Mutating a nanobody against a DUF4251 domain-containing protein

The target is a DUF4251 domain-containing protein from Maribacter sp.

Target sequence: MLFKKTLLVYLLMGFVTIGNAQSKAERKKEKAEKALAAYNEFKSLVDSGSYIFKADWVTTAKGRSINIQSGNYHLKVEDGKAEGSLPYFGVSQSAGYGQAAGIAFNADTRDYKVKYNDKKRRATINMNIDAKDEKLQIIMNASAGGSSISVSSSRRNSIRYNGMITKL

Starting nanobody, numbered sequentially along the chain: QVQLQESGGGLVQPGGSLRLSCAASGSISSNYVAGWYRQAPGKQREPVAISYPDDPADYAEPVKGRFTISRDNAQNKVYLQMNSLKPEDTAVYYCWLYDLKAPKQSWGQGTQVTVSS

The two are predicted to dock like this:
Amino acid sequence: MLFKKTLLVYLLMGFVTIGNAQSKAERKKEKAEKALAAYNEFKSLVDSGSYIFKADWVTTAKGRSINIQSGNYHLKVEDGKAEGSLPYFGVSQSAGYGQAAGIAFNADTRDYKVKYNDKKRRATINMNIDAKDEKLQIIMNASAGGSSISVSSSRRNSIRYNGMITKL
Amino acid sequence: QVQLQESGGGLVQPGGSLRLSCAASGSISSNYVAGWYRQAPGKQREPVAISYPDDPADYAEPVKGRFTISRDNAQNKVYLQMNSLKPEDTAVYYCWLYDLKAPKQSWGQGTQVTVSS
Repeated sequence: MLFKKTLLVYLLMGFVTIGNAQSKAERKKEKAEKALAAYNEFKSLVDSGSYIFKADWVTTAKGRSINIQSGNYHLKVEDGKAEGSLPYFGVSQSAGYGQAAGIAFNADTRDYKVKYNDKKRRATINMNIDAKDEKLQIIMNASAGGSSISVSSSRRNSIRYNGMITKL
Repeated sequence: QVQLQESGGGLVQPGGSLRLSCAASGSISSNYVAGWYRQAPGKQREPVAISYPDDPADYAEPVKGRFTISRDNAQNKVYLQMNSLKPEDTAVYYCWLYDLKAPKQSWGQGTQVTVSS
């Protein structure tokens, strides 16, 4: 009688302990599966060549960060074209004759390239844009959880934006 | 729409001082970047001083230590104190504002500053 009751208690304690370990392992596995699914959706979005980067923050060449979430600042990529509306802030050096306070373009991309890092679940996207008064090189470091773009200009200092890539 | 009106330009001798004012009116948020640009004859418009909401101002190298931008957010005014003026500072000075919420830049009509003996 005592042996049967003791065995039942040990089985219940063992089951609870195993259940707790499985529940922790199940949560970790579920999180990993969600991250992989999000990355696969992100890759599918980038591979479609049809997406929009929505900028939340700008960081100037001097390292000043400004919240720009309330604006409709973006970089849209669609069918080999890029349309951008991004703010630019800074006092130019002698070579910076960019008088407008923003970066705006709607043009075909040149040298558009995507490089995936599946281990880190990130993409590097490069493109060149011939805008009206300047040549732009755009380097995007993107993921499902967040993205940044660096914009280099023939006319003004480089600037960086942080935000998210989403479908159109 | 934001309307910008500059005042305080004029003729001044080398070494003198002027204070430019820019009054902003219309639909403007409290979250904006403001600045002064200038355009000398035969040259392109260039930024002179930029005032950020939360950070120290930026100044172009030729005016560092001589010019000071300031702002009165309660009255939506922006100022440029110009000291130790030089003939090279002769230009039309434009107030500029970027409403971060709108989002939109606005320009004033400009005010002439002439530094001549």

Every structure and effect described here is computed rather than measured, and rests on how a predictive model rates the interface.

Round 1 makes Y98R in the binder's CDR3, and predicted affinity is far lower. Tyr98 hydrogen bonds to the target's Tyr73 and rests against both that ring and the target's Phe89. With arginine, the complex has no reliable predicted arrangement. A flexible, charged side chain is probably a poor substitute for a ring among aromatic neighbours. The starting nanobody remains the working design.

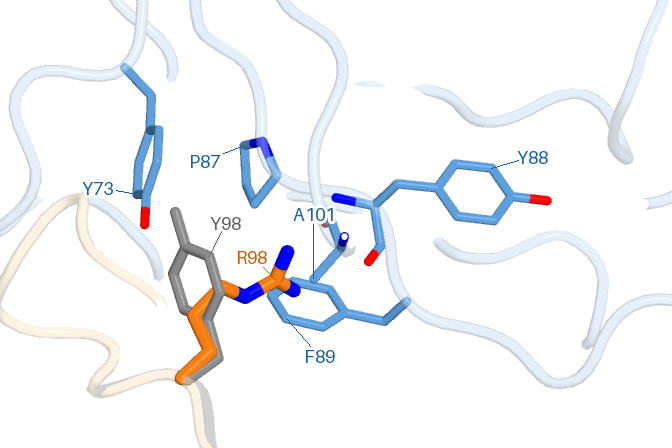
Y98R overlaid on the earlier pose, with the old side chain in gray, the new one in orange, and target residues including Tyr73 and Phe89 in blue. Each close-up shows one of several predicted models, with close polar atoms joined by dashes; the text follows the consensus of the predictions, so the two can differ.

Round 2 tries V33T in CDR1, which ranks far lower. Val33 lies against the target's Phe89, whereas the threonine variant cannot be placed with confidence. The two side chains have nearly the same shape, with a hydroxyl replacing a methyl group, so the likely cost is putting a polar group against a hydrophobic ring.

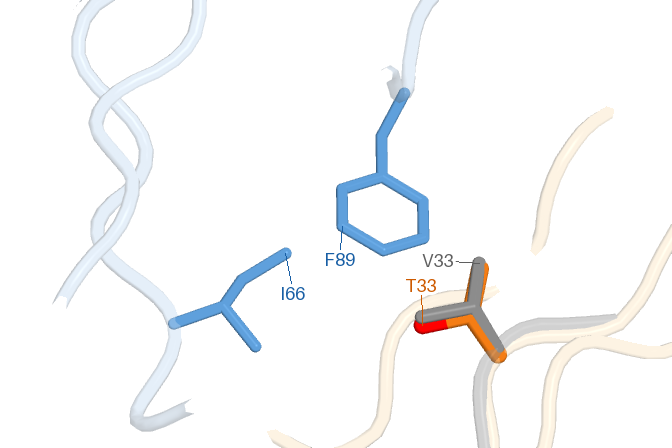
V33T overlaid on the earlier pose, beside target Ile66 and Phe89.

In round 3, D58Y in CDR2 is predicted to be severely damaging. Asp58 forms salt bridges with the target's Lys62 and Arg64 and also touches its Val91. Tyrosine removes the negative charge and adds a bulky ring, and no dependable binding mode emerges. Either change could be responsible.

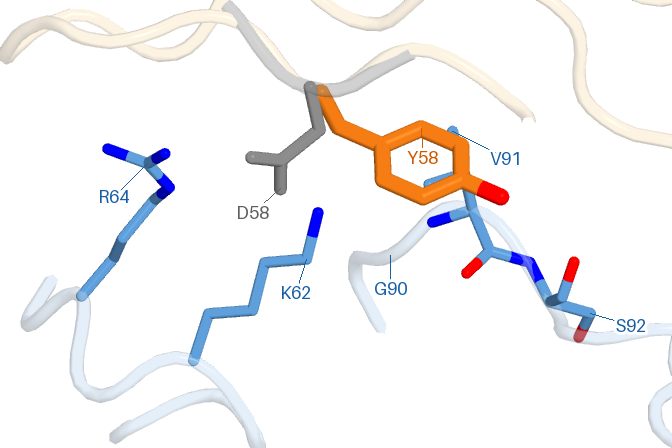
D58Y overlaid on the earlier pose, near target Lys62, Arg64 and Val91.

Round 4 puts glycine at the same position, D58G, and this too ranks far below the working design. The placement of the binder is again uncertain. Glycine cannot crowd anything, so the lost salt bridges become the more plausible explanation, although extra backbone flexibility may contribute.

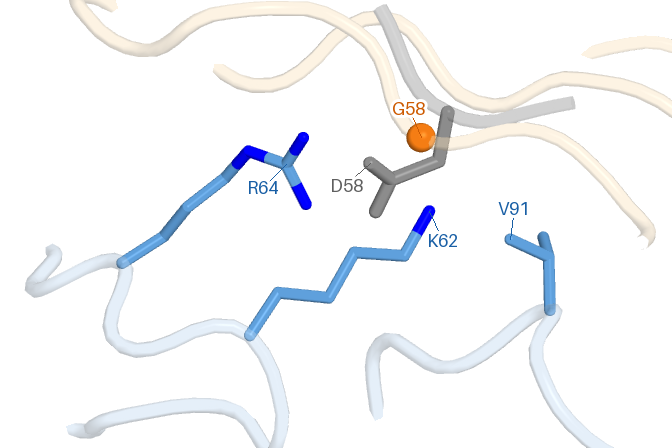
D58G with target Lys62, Arg64 and Val91.

Round 5 combines A57M+D58N in CDR2, and the pair is expected to hurt greatly. Ala57 only grazes the target's Arg64, while Asp58 pairs with its charge. Asparagine keeps roughly the shape of aspartate but is neutral, and the variant yields no convincing complex. That fits a need for the charge, though the methionine's share cannot be separated out.

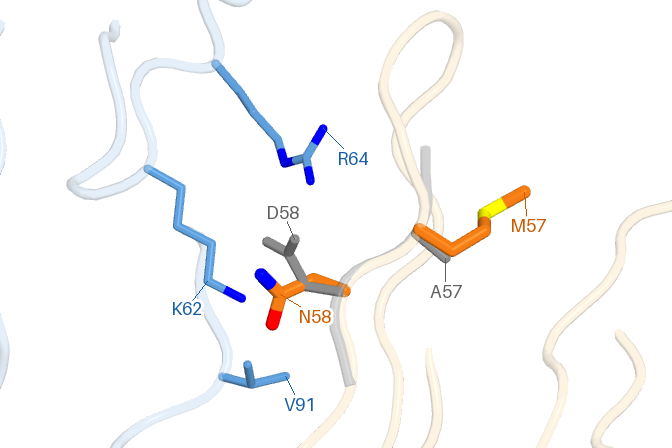
A57M+D58N overlaid on the earlier pose, with target Lys62, Arg64 and Val91.

With D58A in round 6, predicted affinity is again far lower. Alanine has neither the bulk of tyrosine nor the flexibility of glycine, yet the binder still finds no settled position. What these variants share is the loss of a carboxylate beside two basic target residues.

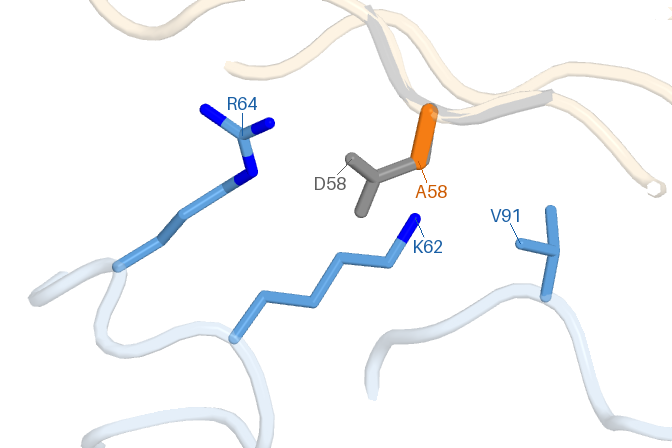
D58A overlaid on the earlier pose, facing target Lys62, Arg64 and Val91.

Round 7 makes D55S in CDR2, and the variant ranks far higher. Asp55 leans on the target's Arg64 without forming a salt bridge, and serine only brushes the target's Arg64 and Ser65. Elsewhere, the binder's Asp58 now packs against Arg64, and backbone hydrogen bonds appear from binder Tyr59 to target Lys62 and from binder Leu100 to target Tyr73. In exchange, the binder's Tyr98, Leu100 and Pro103 lose packing with the target's Tyr73, Ile66 and Gly71, respectively.

A small neutral residue may let the loops settle more favorably. Being near an arginine evidently does not make every aspartate valuable. D55S joins the working design.

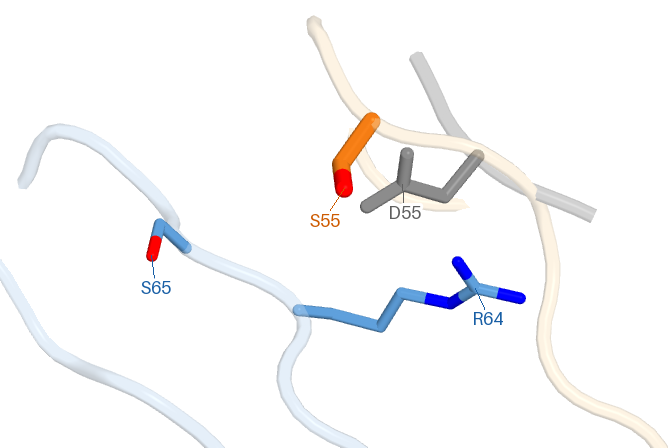
D55S beside target Arg64 and Ser65.

Round 8 tests S30G+S55D, and predicted affinity is lower. Position 30, in CDR1, has no persistent contact with the target as either residue. The restored Asp55 packs against the target's Arg64 and hydrogen bonds to the backbone of its Ser65. However, the bond from binder Tyr59 to target Lys62 disappears, as does packing between binder Tyr37 and target Ala100. This agrees with round 7, although an effect of the glycine cannot be excluded.

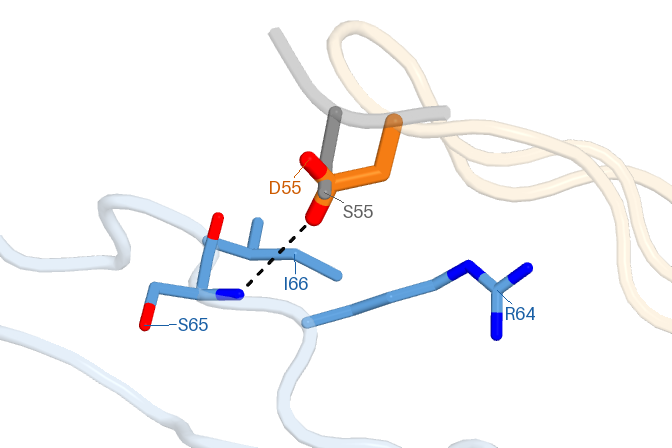
S55D with target Arg64, Ser65 and Ile66.

In round 9, P56L in CDR2 is expected to hurt. Pro56 both touches the target's Arg64 and makes a backbone hydrogen bond to it, and leucine keeps only the packing. Binder Pro53 gains contact with target Ile66, while binder Tyr98 loses contact with target Pro87. Proline's rigidity plausibly holds the backbone where the hydrogen bond can form.

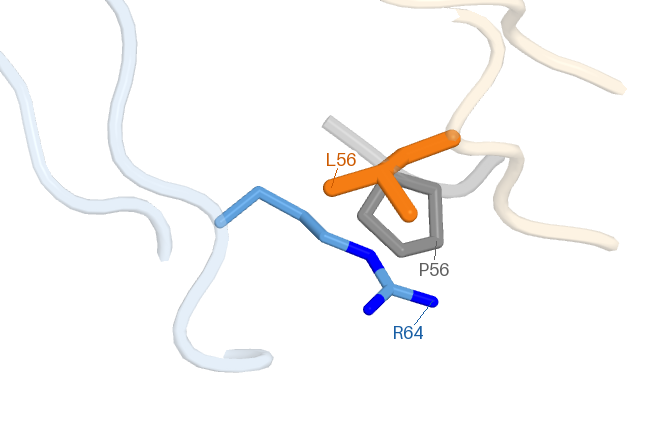
P56L next to target Arg64.

Round 10 introduces L100S in CDR3, which ranks lower. Leu100 sits against the target's Phe89 and has a backbone hydrogen bond to its Tyr73. Serine gives up both for a hydrogen bond to the backbone of target Asn67. Binder Val33, Ser55 and Tyr98 gain some packing, but Tyr98 leaves target Pro87, and Asp58 and Tyr59 lose contacts with target Lys62. The new polar contact apparently does not make up for a hydrophobic side chain.

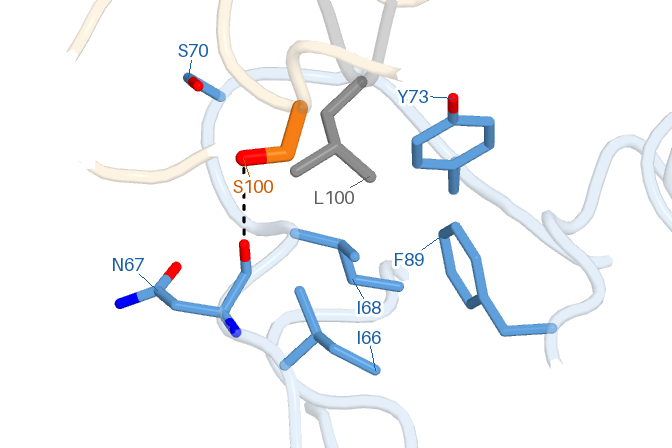
L100S among target residues including Asn67, Tyr73 and Phe89.

Round 11 makes D58N alone, and it is predicted to be highly damaging. In the working design, Asp58 has a salt bridge to the target's Arg64 and packs against that residue, Lys62 and Val91 of the target. With asparagine there is no trustworthy model of the complex. Because size hardly changes, this is the cleanest evidence that the charge matters.

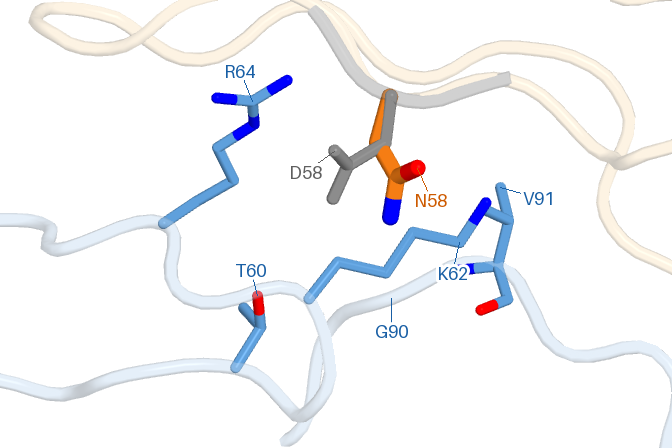
D58N overlaid on the earlier pose, near target Lys62, Arg64 and Val91.

S55G, in round 12, lowers predicted affinity. Serine's light contact with the target's Arg64 and Ser65 shrinks to a light contact with Arg64 alone. Binder Ala57 also loses its backbone hydrogen bond to Arg64, and binder Trp96 parts from target Ala100. Smaller is therefore not always better here, perhaps because glycine loosens the loop.

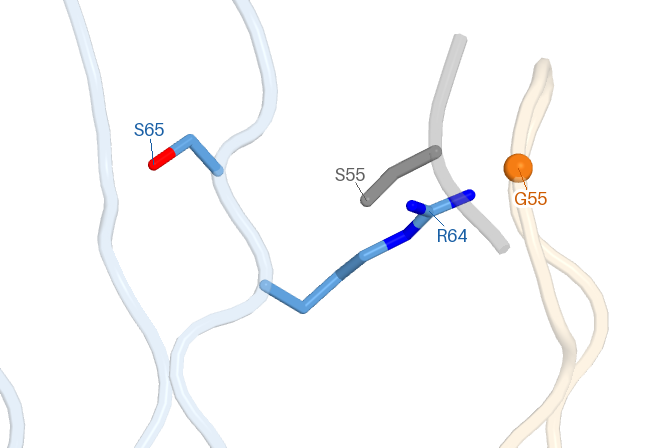
S55G beside target Arg64 and Ser65.

Round 13 makes L100I, which is predicted to be advantageous. The backbone hydrogen bond to the target's Tyr73 survives, while the side chain switches its packing from target Phe89 to target Ile68. Isoleucine is hydrophobic like leucine but branches closer to the backbone, a shape that may fit this patch better. The working design now carries D55S+L100I.

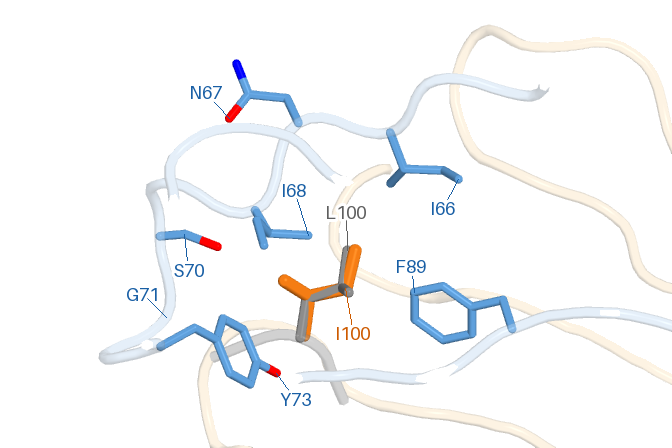
L100I among target residues including Ile68, Tyr73 and Phe89.

Round 14 pairs S55K+P103E, and the result ranks far lower. In the current working design, Ser55 packs against the target's Arg64, and Pro103 in CDR3 against its Tyr73. The double mutant cannot be positioned reliably. Lysine may be repelled by the arginine, and glutamate may be ill suited to lying against an aromatic ring, but neither mutation is tested alone.

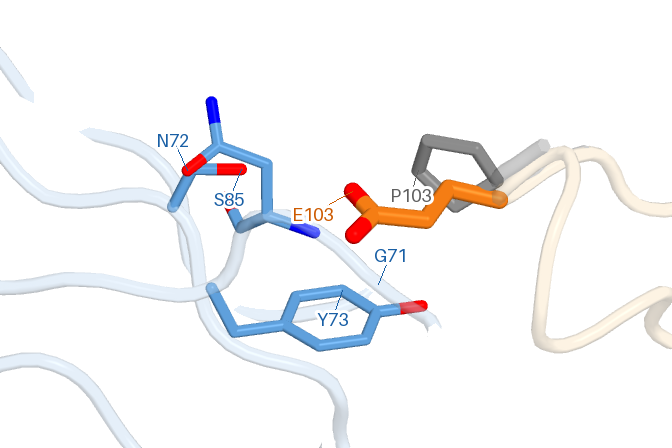
P103E overlaid on the earlier pose, near target Gly71, Asn72 and Tyr73.

In round 15, S55T is predicted to be tolerated, ranking about level with the working design. Threonine rests against the target's Arg64 as serine does. The position seems to accept either small hydroxyl side chain, with no evident benefit from the added methyl group. Ser55 stays.

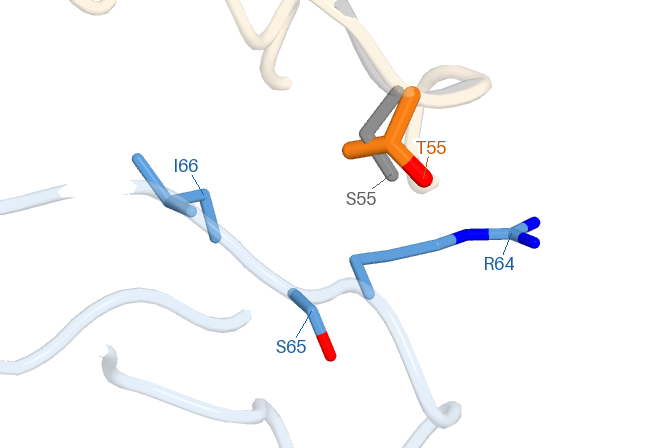
S55T with target Arg64, Ser65 and Ile66.

Round 16 combines Y59E+P103A, and predicted affinity is higher. Glu59, in CDR2, keeps the backbone hydrogen bond that tyrosine makes to the target's Lys62, and Ala103 keeps proline's contact with the target's Tyr73. The contacts thus do not explain the gain. More negative charge near a basic patch could help, but Glu59 shows no salt bridge, and the credit cannot be assigned to either mutation. Both are carried forward.

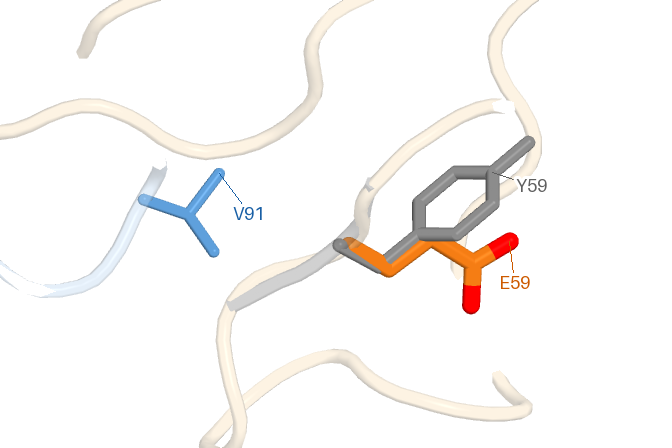
Y59E with target Val91.

The best design overall carries D55S+Y59E+L100I+P103A. It ranks far higher than the starting nanobody, and its interface is predicted with confidence.

Final sequence: QVQLQESGGGLVQPGGSLRLSCAASGSISSNYVAGWYRQAPGKQREPVAISYPDSPADEAEPVKGRFTISRDNAQNKVYLQMNSLKPEDTAVYYCWLYDIKAAKQSWGQGTQVTVSS

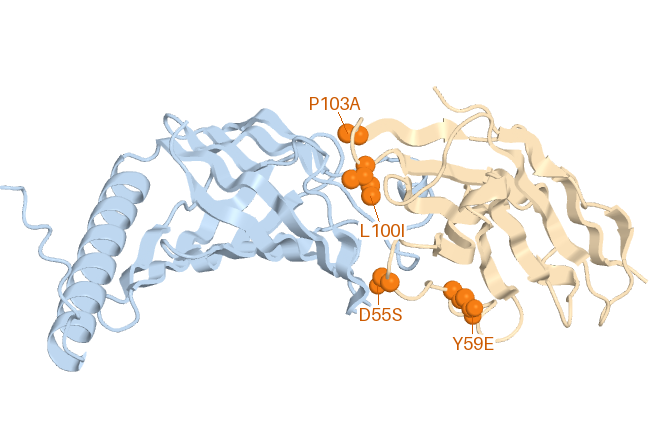
The whole final complex, with the target in pale blue, the binder in pale orange, and the side chains that differ from the start as orange spheres.

The predictions favor a binder that serves two neighbouring needs of this target. The first is the basic pair Lys62 and Arg64, which the binder meets with CDR2. Aspartate is strongly favored at binder position 58 for its salt bridge, and every replacement tried ranks far lower. Around it, positions 56, 57 and 59 supply backbone hydrogen bonds, with proline preferred to leucine at 56. Position 55 does best with serine or threonine.

The second is the hydrophobic and aromatic surface formed by the target's Phe89, Tyr73 and Ile68. Here the predictions favor nonpolar valine at binder position 33, tyrosine at 98 to provide both a ring and a hydrogen bond, and isoleucine at 100. The binder's Tyr52 and Trp96 also lie against Phe89, though neither is varied. Glu59 and Ala103 are favored as a pair.

The changes to avoid, on these predictions, are removing the charge at 58, putting polar or charged residues such as threonine at 33, arginine at 98 or serine at 100, using aspartate or glycine at 55, and combining Lys55 with Glu103.